Reading changes in a minibinder against an LppA-like lipoprotein

The starting design is a 71-residue helical minibinder that lays its first and third helices against the strands and loops of a putative LppA-like lipoprotein from Marihabitans asiaticum. All structures and outcomes here come from computation, with nothing measured at the bench.

Target: MRRAALVMMLCLIAACGQTTDGKDGAMEPKQELESRPRAAELHERYLAAMNDLQTQLSSQVPGVSFDQDPAPETEAGCQAPFDGLGGVSRSYLGGASTDDFDHSRWPQVEQVAEAVMRQHGFTADKVVIADDADYHKVSWFDEYGSDFSVSAEVRVASSIVGACALP

Starting binder: SILELIQDLLFALQLYPSEDVFDEVEEAIEEIEEILEENPDSEEYSDWIRDQFTFLQLAYDYFKDKYRRRQ

Here is the predicted structure of the unmutated complex.
Amino acid sequence: MRRAALVMMLCLIAACGQTTDGKDGAMEPKQELESRPRAAELHERYLAAMNDLQTQLSSQVPGVSFDQDPAPETEAGCQAPFDGLGGVSRSYLGGASTDDFDHSRWPQVEQVAEAVMRQHGFTADKVVIADDADYHKVSWFDEYGSDFSVSAEVRVASSIVGACALP
Amino acid sequence: SILELIQDLLFALQLYPSEDVFDEVEEAIEEIEEILEENPDSEEYSDWIRDQFTFLQLAYDYFKDKYRRRQ
């Protein structure tokens, strides 16, 4: 079941690419990377977005706050079709909120997150991954495919999986 | 998939840290490591997936250490 769903997801991406006379509208991967902001600029954008999310959640959602410890980040190579072109991608964890989460407040968390995502350009797509009484997860995407996810279970947590960019 | 498992474990370290969760994540890391080592040429396990696994190991150490300092 999961493998079939993953294959369908990948096929849908390929099918979208197949259905356009978009050679002019679908850049070569190297050209796309050259047109993107550089990795350092994207890094600054991701940190600003994540800090803003933590600040706004702490100020607007009772019982949700974040400590100041820097969470891990790492630099990696890129996924296809951008692999092997000298690009990098970065992954970020936002750290966890400090107190147990009251799930009746998820609508407030989602509303605050939506506003932060809009402010920082994560407006190209939104996917609700889980919306259960005791577990929520949503991903927002920017125009480069950067994935900013917010999740809530015992705590509220977030991550960014950054897009490929040239150094 | 292994990528989905890695991503779930990264969130688990943040969402509900505890000694039991760290033990479970450590066991999962060992299992993932064995799978990746046994399949060094598999196209299913791309370099990017291997980098995400490295990130998981880094995050595991970080959140475990942070939790233990606060006990």

The binder's first helix places Phe11, Gln14 and Leu15 around the target's Ala157. Its third helix brings Trp48, Phe55, Tyr62 and Phe63 to a surface running from the target's Gln79 to Pro72, then Lys66 and Arg70 to the target's Asp67. This design is the first running best.

1. Should the Glu4Arg, Gln52Met mutant be expected to bind worse than the running best? No, about the same. Position 4 in the first helix makes no lasting contact with either charge. In the third helix, Met52 packs against the target's Ser91 where glutamine formed a hydrogen bond, which suggests that bond is dispensable.

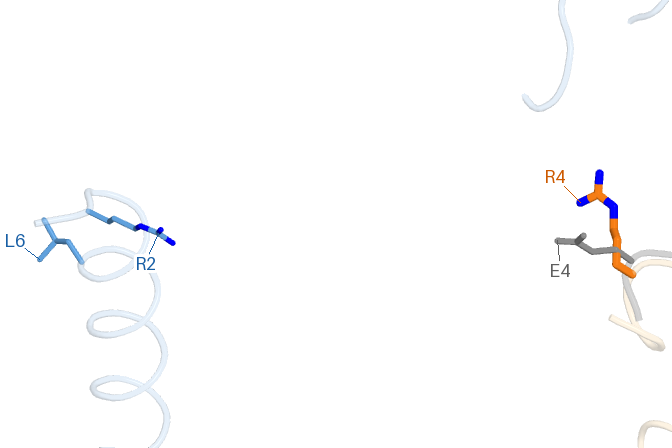
Glu4Arg with the target's Arg2 and Leu6, showing the old side chain in gray, the new in orange and target residues in blue. Each close-up shows one of several predicted models, with close polar atoms joined by dashes; a bond that most other predictions lack is treated as absent in the text.

2. What consequence does Phe11Met have for predicted binding? Essentially none. The ring lies across the target's Lys137, Ser149, Ser151 and Ala157 through Ser159, while the flexible methionine finds no steady partner. The contacts do not explain why losing them costs so little.

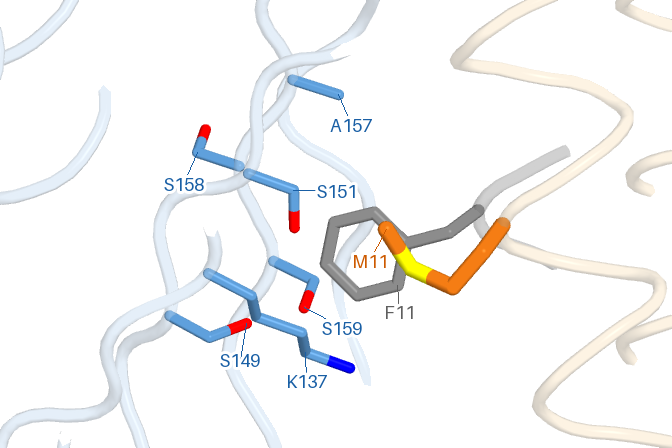
Phe11Met with the target's Lys137, Ser151 and Ala157.

3. True or false: with Asp51Glu and Phe55Met, predicted binding falls below the running best. True, and the mutant has no reliable placement. In the third helix, Asp51 hydrogen-bonds to the target's Gly77 backbone, and Phe55 covers its Pro72 through Thr74, Ser91 and Leu93. Either lengthening the acid or losing the broad ring could be responsible.

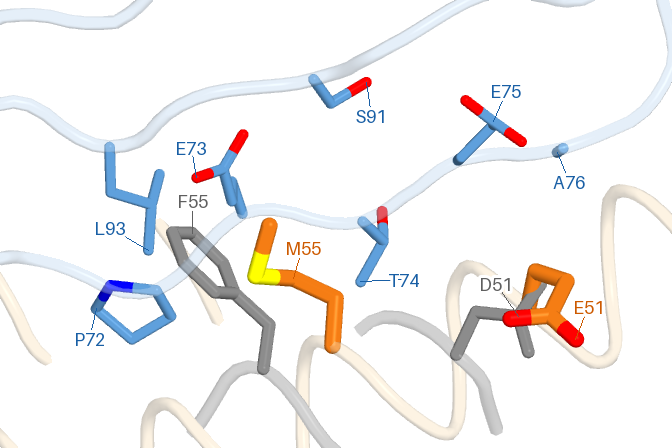
Phe55Met and Asp51Glu with the target's Pro72, Thr74, Ala76 and Leu93.

4. Is the Gln14Trp, Leu58Asp mutant predicted to bind more strongly than the running best? No, far more weakly, with no dependable pose. Gln14 fits against the target's Leu93 and Ala157 and hydrogen-bonds to its Gly95 backbone, while Leu58 only grazes its Thr74. Tryptophan may be too bulky, or aspartate unwelcome among the third helix's nonpolar side chains.

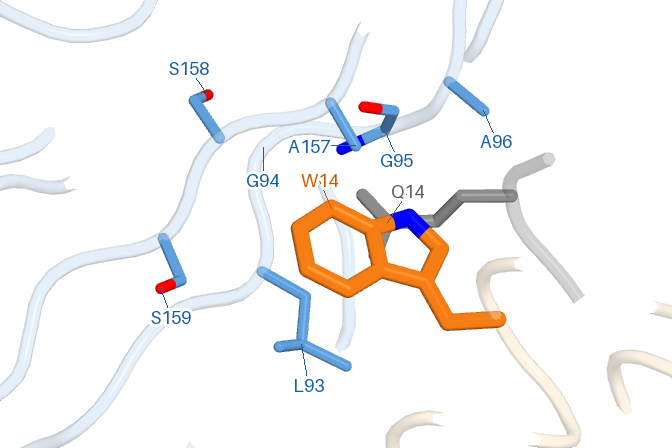
Gln14Trp with the target's Leu93, Gly95 and Ala157.

5. Say we put Leu10Val and Gln14Asn into the binder: gain, loss or no real change in predicted binding? A large loss, leaving the pose uncertain. Leu10 only brushes the target's Leu93. Asparagine keeps the amide of Gln14 but may be too short to reach the target's Gly95, though valine, a poor helix former, could share the blame.

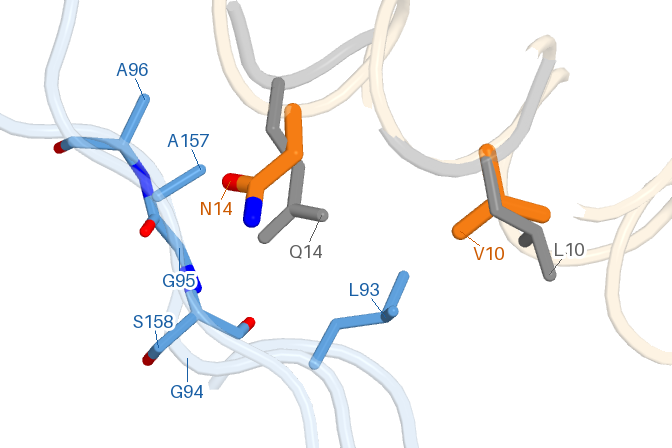
Gln14Asn and Leu10Val on the earlier pose, with the target's Leu93, Gly95 and Ala157.

6. Should the Glu4Asp, Phe55His mutant be expected to bind worse than the running best? Yes, worse, and it cannot be placed with confidence. Since Glu4 has no steady partner, the likelier cause is the smaller, more polar ring at 55, which may cover the target's Pro72 and Leu93 poorly.

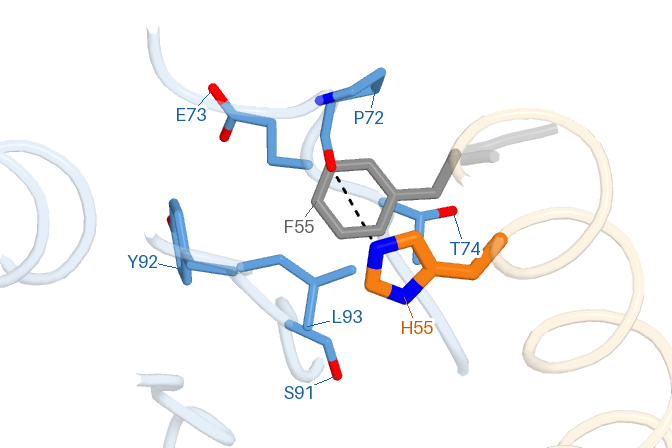
Phe55His with the target's Pro72, Thr74 and Leu93.

7. What do Phe11Tyr and Leu15Gly do to predicted binding? It weakens, and no clear pose emerges. Tyrosine adds a hydroxyl to a ring already lying against the target. Glycine removes the side chain that packs on the target's Ser151, Ala152 and Ala157, and may loosen the helix end. Their effects cannot be separated.

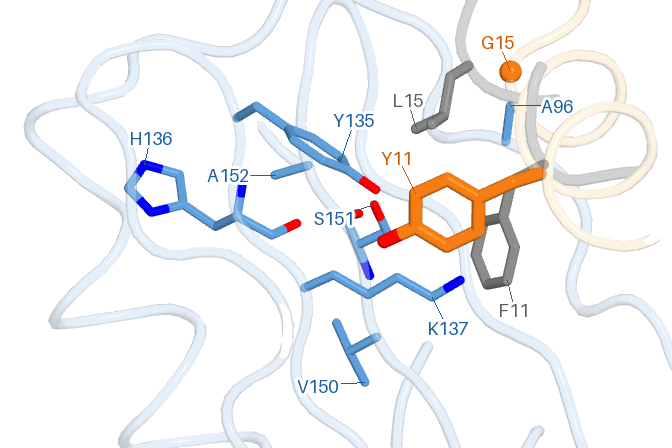
Phe11Tyr and Leu15Gly on the earlier pose, with the target's Lys137, Ser151 and Ala152.

8. True or false: with Leu10Met and Phe11Met, predicted binding falls below the running best. False; it improves, and both changes are carried forward. Met10 packs against the target's Leu93, which leucine only brushed, and Leu58 gains contact with the target's Pro72. Met11 merely grazes its Ser151. Phe11Met alone was neutral, so the gain appears to need Met10, at least in this pairing.

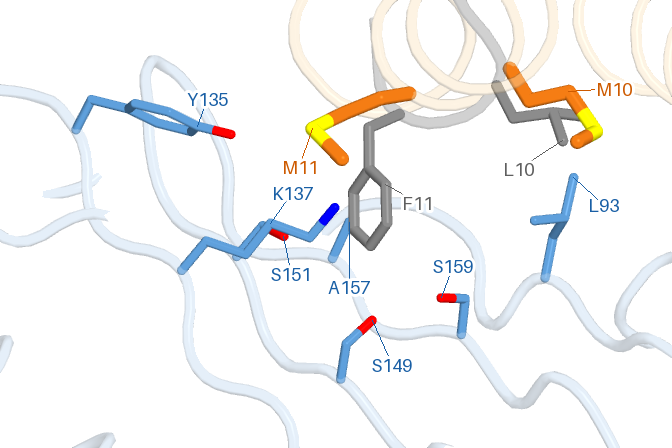
Phe11Met and Leu10Met with the target's Leu93, Ser151 and Ala157.

9. Is the Leu15Ile, Gln52Glu mutant predicted to bind more strongly than the running best? No, far more weakly, without a trustworthy pose. Leu15 rests on the target's Ser151 and Ala157, where a side chain branched near the backbone may fit badly. Gln52 hardly reaches the target's Ser91, but a new charge there could also hurt.

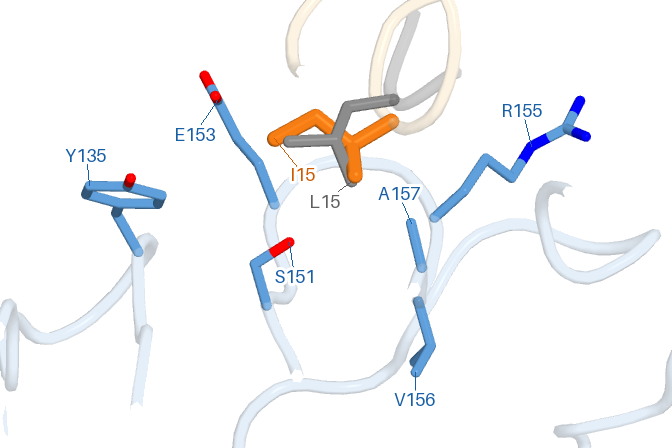
Leu15Ile with the target's Ser151, Arg155 and Ala157.

10. Say we introduce Phe63Leu: gain, loss or no real change in predicted binding? A loss. The ring spans the target's Pro72, Leu93 and Gly95, whereas leucine only skims the last two and seems too small. The binder's Met10 packing, Gln14 hydrogen bond and Lys66 salt bridge to the target's Asp67 also go.

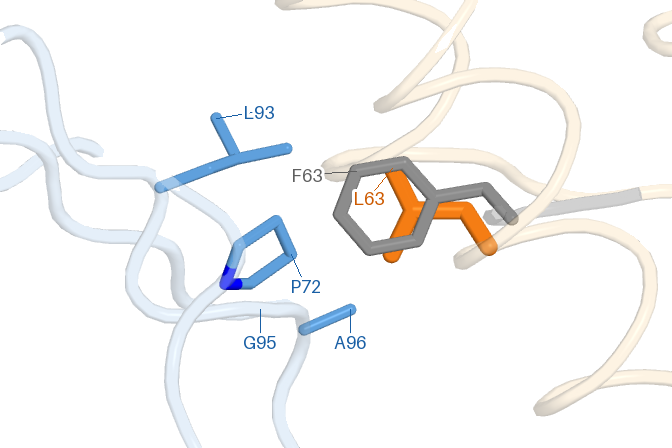
Phe63Leu with the target's Pro72, Leu93 and Gly95.

11. Should the Leu15Glu mutant be expected to bind worse than the running best? No, better, and it becomes the running best. Where leucine's side chain could only pack, Glu15 hydrogen-bonds to the target's Ser151 and to the backbone of its Glu153 through Arg155. These bonds apparently outweigh the like charge of the target's Glu153.

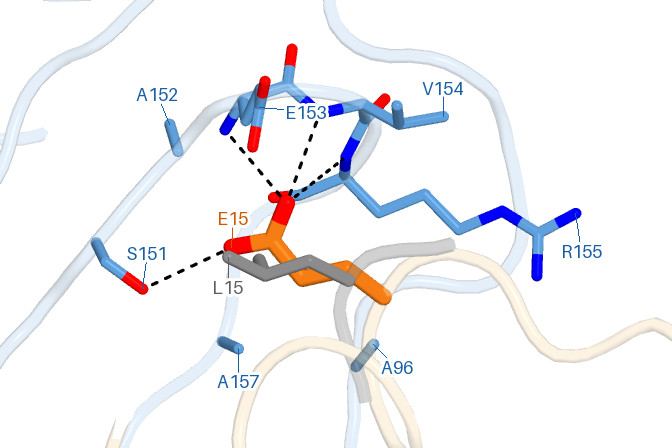
Leu15Glu with the target's Ser151, Glu153, Val154 and Arg155.

12. What consequence does Trp48Tyr have for predicted binding? It becomes weaker. From the third helix, tryptophan reaches the target's Ala76, Gln79 and Val161, but tyrosine keeps only Gln79. In this design, the smaller ring seems to give up useful surface.

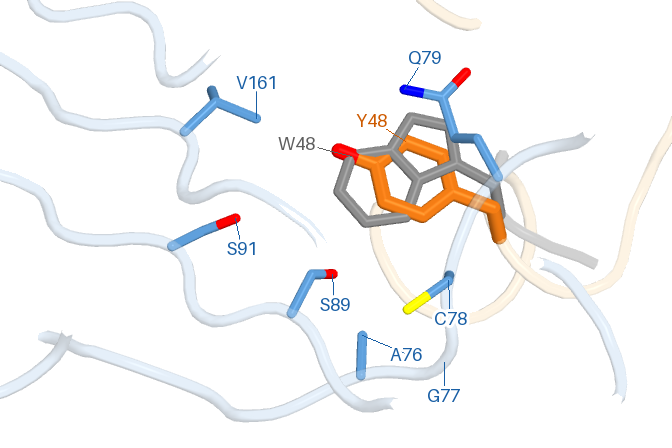
Trp48Tyr with the target's Ala76, Gln79 and Val161.

13. True or false: with Asp51Gly and Phe63Ile, predicted binding falls below the running best. True, and the pose shifts. Gly51 loses the hydrogen bond to the target's Gly77, and Ile63 touches its Leu93 instead of Pro72. This echoes Phe63Leu, though either change could contribute.

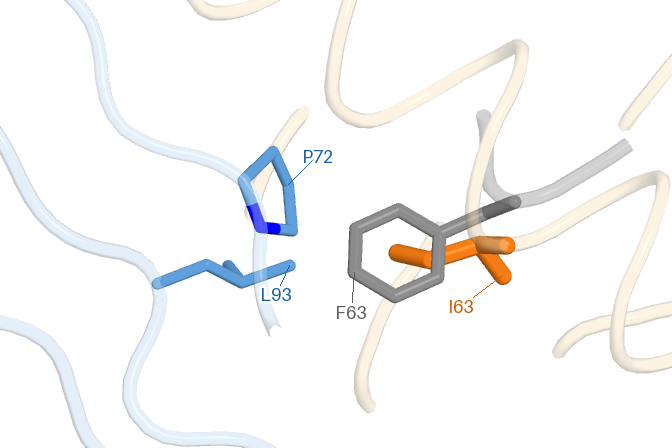
Phe63Ile with the target's Pro72 and Leu93.

14. Is the Tyr16Arg mutant predicted to bind more strongly than the running best? Yes, far more strongly, and it takes over. In the loop after the first helix, a hydrogen bond to the target's Glu153 becomes a salt bridge, and packing on its Val154 remains. Glu15 trades some backbone bonds for one to the target's Tyr135. The charge pairing and this rearrangement may both help.

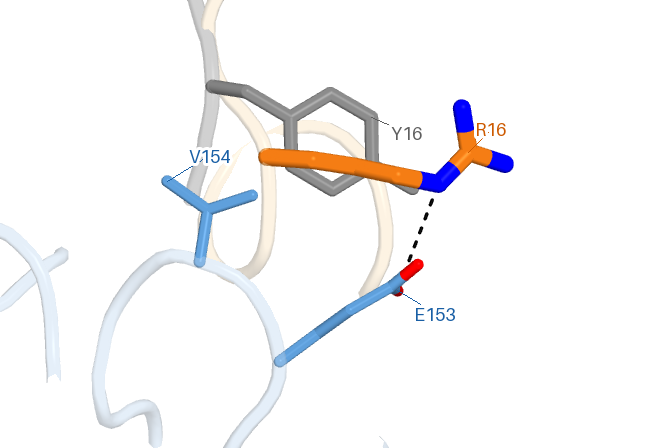
Tyr16Arg with the target's Glu153 and Val154.

15. Say we introduce Met10Gly: gain, loss or no real change in predicted binding? No real change, so Met10 stays. Glycine all but loses contact with the target's Leu93. Whatever methionine offered earlier, its packing now seems unnecessary.

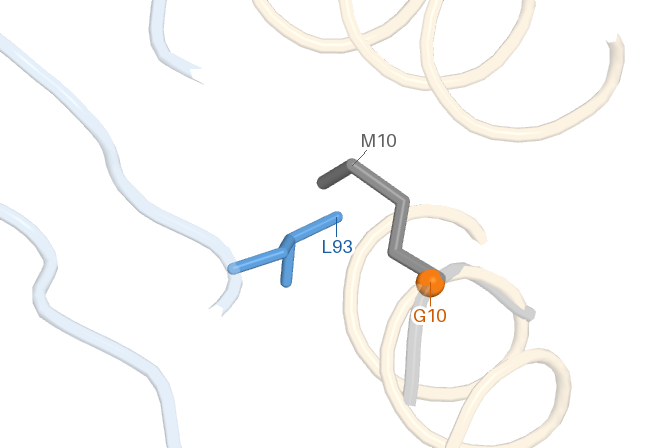
Met10Gly with the target's Leu93.

16. Should the Arg16Pro, Arg70Met mutant be expected to bind worse than the running best? Yes, far worse. Salt bridges to the target's Glu153 and Asp67 both vanish. Pro16 packs on its Val154 and Arg155, while Met70 has no steady partner. Glu15 also loses its bond to the target's Tyr135, so proline's rigidity may matter alongside the lost charges.

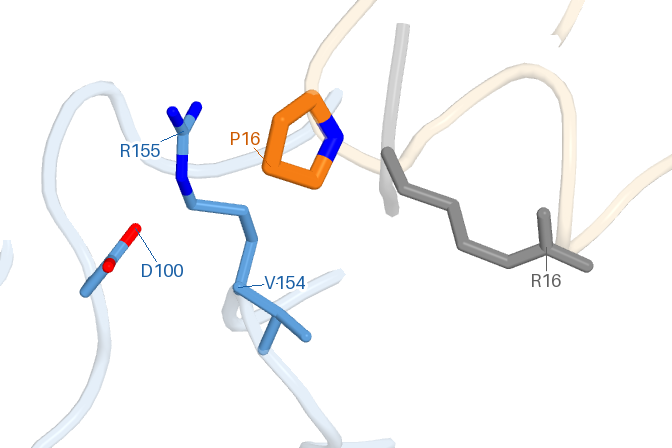
Arg16Pro, with the old binder laid onto the new pose, near the target's Val154 and Arg155.

17. What do Arg16Asn and Trp48Tyr do to predicted binding? It strengthens, and both are carried forward. Asn16 keeps the target's Val154 but loses the salt bridge. Tyr48 keeps its Cys78 and Gln79 but loses Val161 and hydrogen bonds to Gly77 and Ser89. The binder's Asp8 gains a salt bridge with the target's Lys137, which may help, but the contacts hardly explain the gain, especially as Trp48Tyr alone hurt earlier.

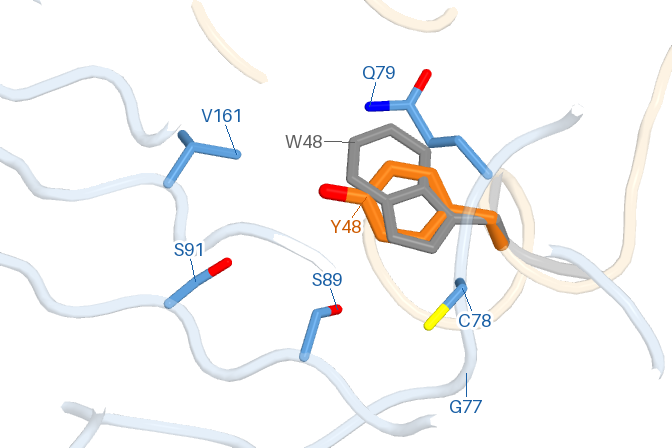
Trp48Tyr with the target's Cys78, Gln79, Ser89 and Val161.

18. True or false: with Tyr48Phe and Leu58Met, predicted binding falls below the running best. False; it is about equal, and neither change is kept. Phe48 retains the target's Cys78 and Gln79 and adds Ala76, while Met58 loses its Pro72. The hydroxyl at 48 looks dispensable, unless the changes offset each other.

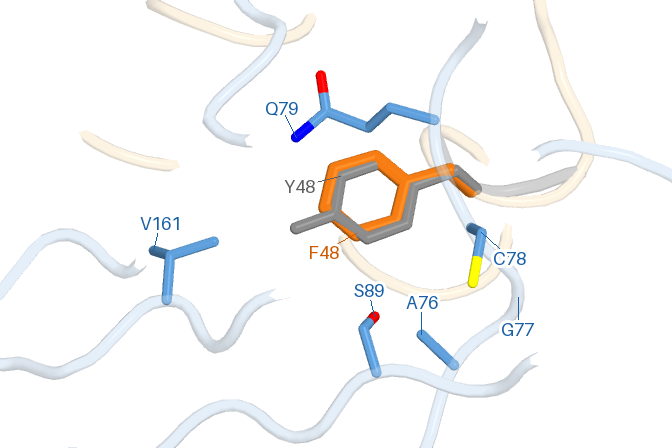
Tyr48Phe, with the old binder laid onto the new pose, near the target's Ala76, Cys78 and Gln79.

The best design overall is mutant 17, carrying Leu10Met, Phe11Met, Leu15Glu, Tyr16Asn and Trp48Tyr. Its modelled interface is confident, and it is predicted to bind far better than the start.

Final binder: SILELIQDLMMALQENPSEDVFDEVEEAIEEIEEILEENPDSEEYSDYIRDQFTFLQLAYDYFKDKYRRRQ

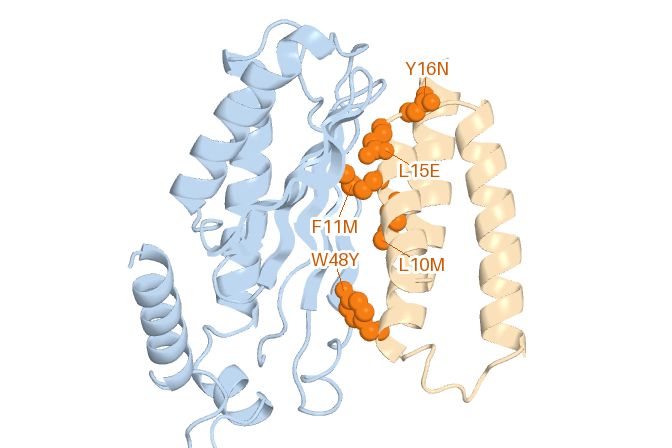
The final complex, with the target pale blue, the binder pale orange and side chains that differ from the start as orange spheres.

The predictions favor a binder with a polar first-helix end and an aromatic third helix. Glu15 hydrogen-bonds to the target's Ser151 and Tyr135, Gln14 reaches the backbone of its Gly94 and Gly95, and Asp8 pairs with its Lys137. Position 16 does well with arginine or, alongside Tyr48, asparagine. Phe55 and Phe63 cover the target's Pro72 and Leu93, with Tyr62 beside them, while Asp51 bonds to its Gly77 and the basic residues at 66 and 70 meet its acidic loop around Asp67. Position 48 accepts several aromatics, depending on context, and 10 and 11 allow some latitude.

The predictions argue most directly against shrinking Phe63. On the weaker evidence of paired changes, they also disfavor replacing Gln14, Asp51 or Phe55, placing glycine or isoleucine at 15, adding acids at 52 or 58, and combining proline at 16 with loss of the charge at 70.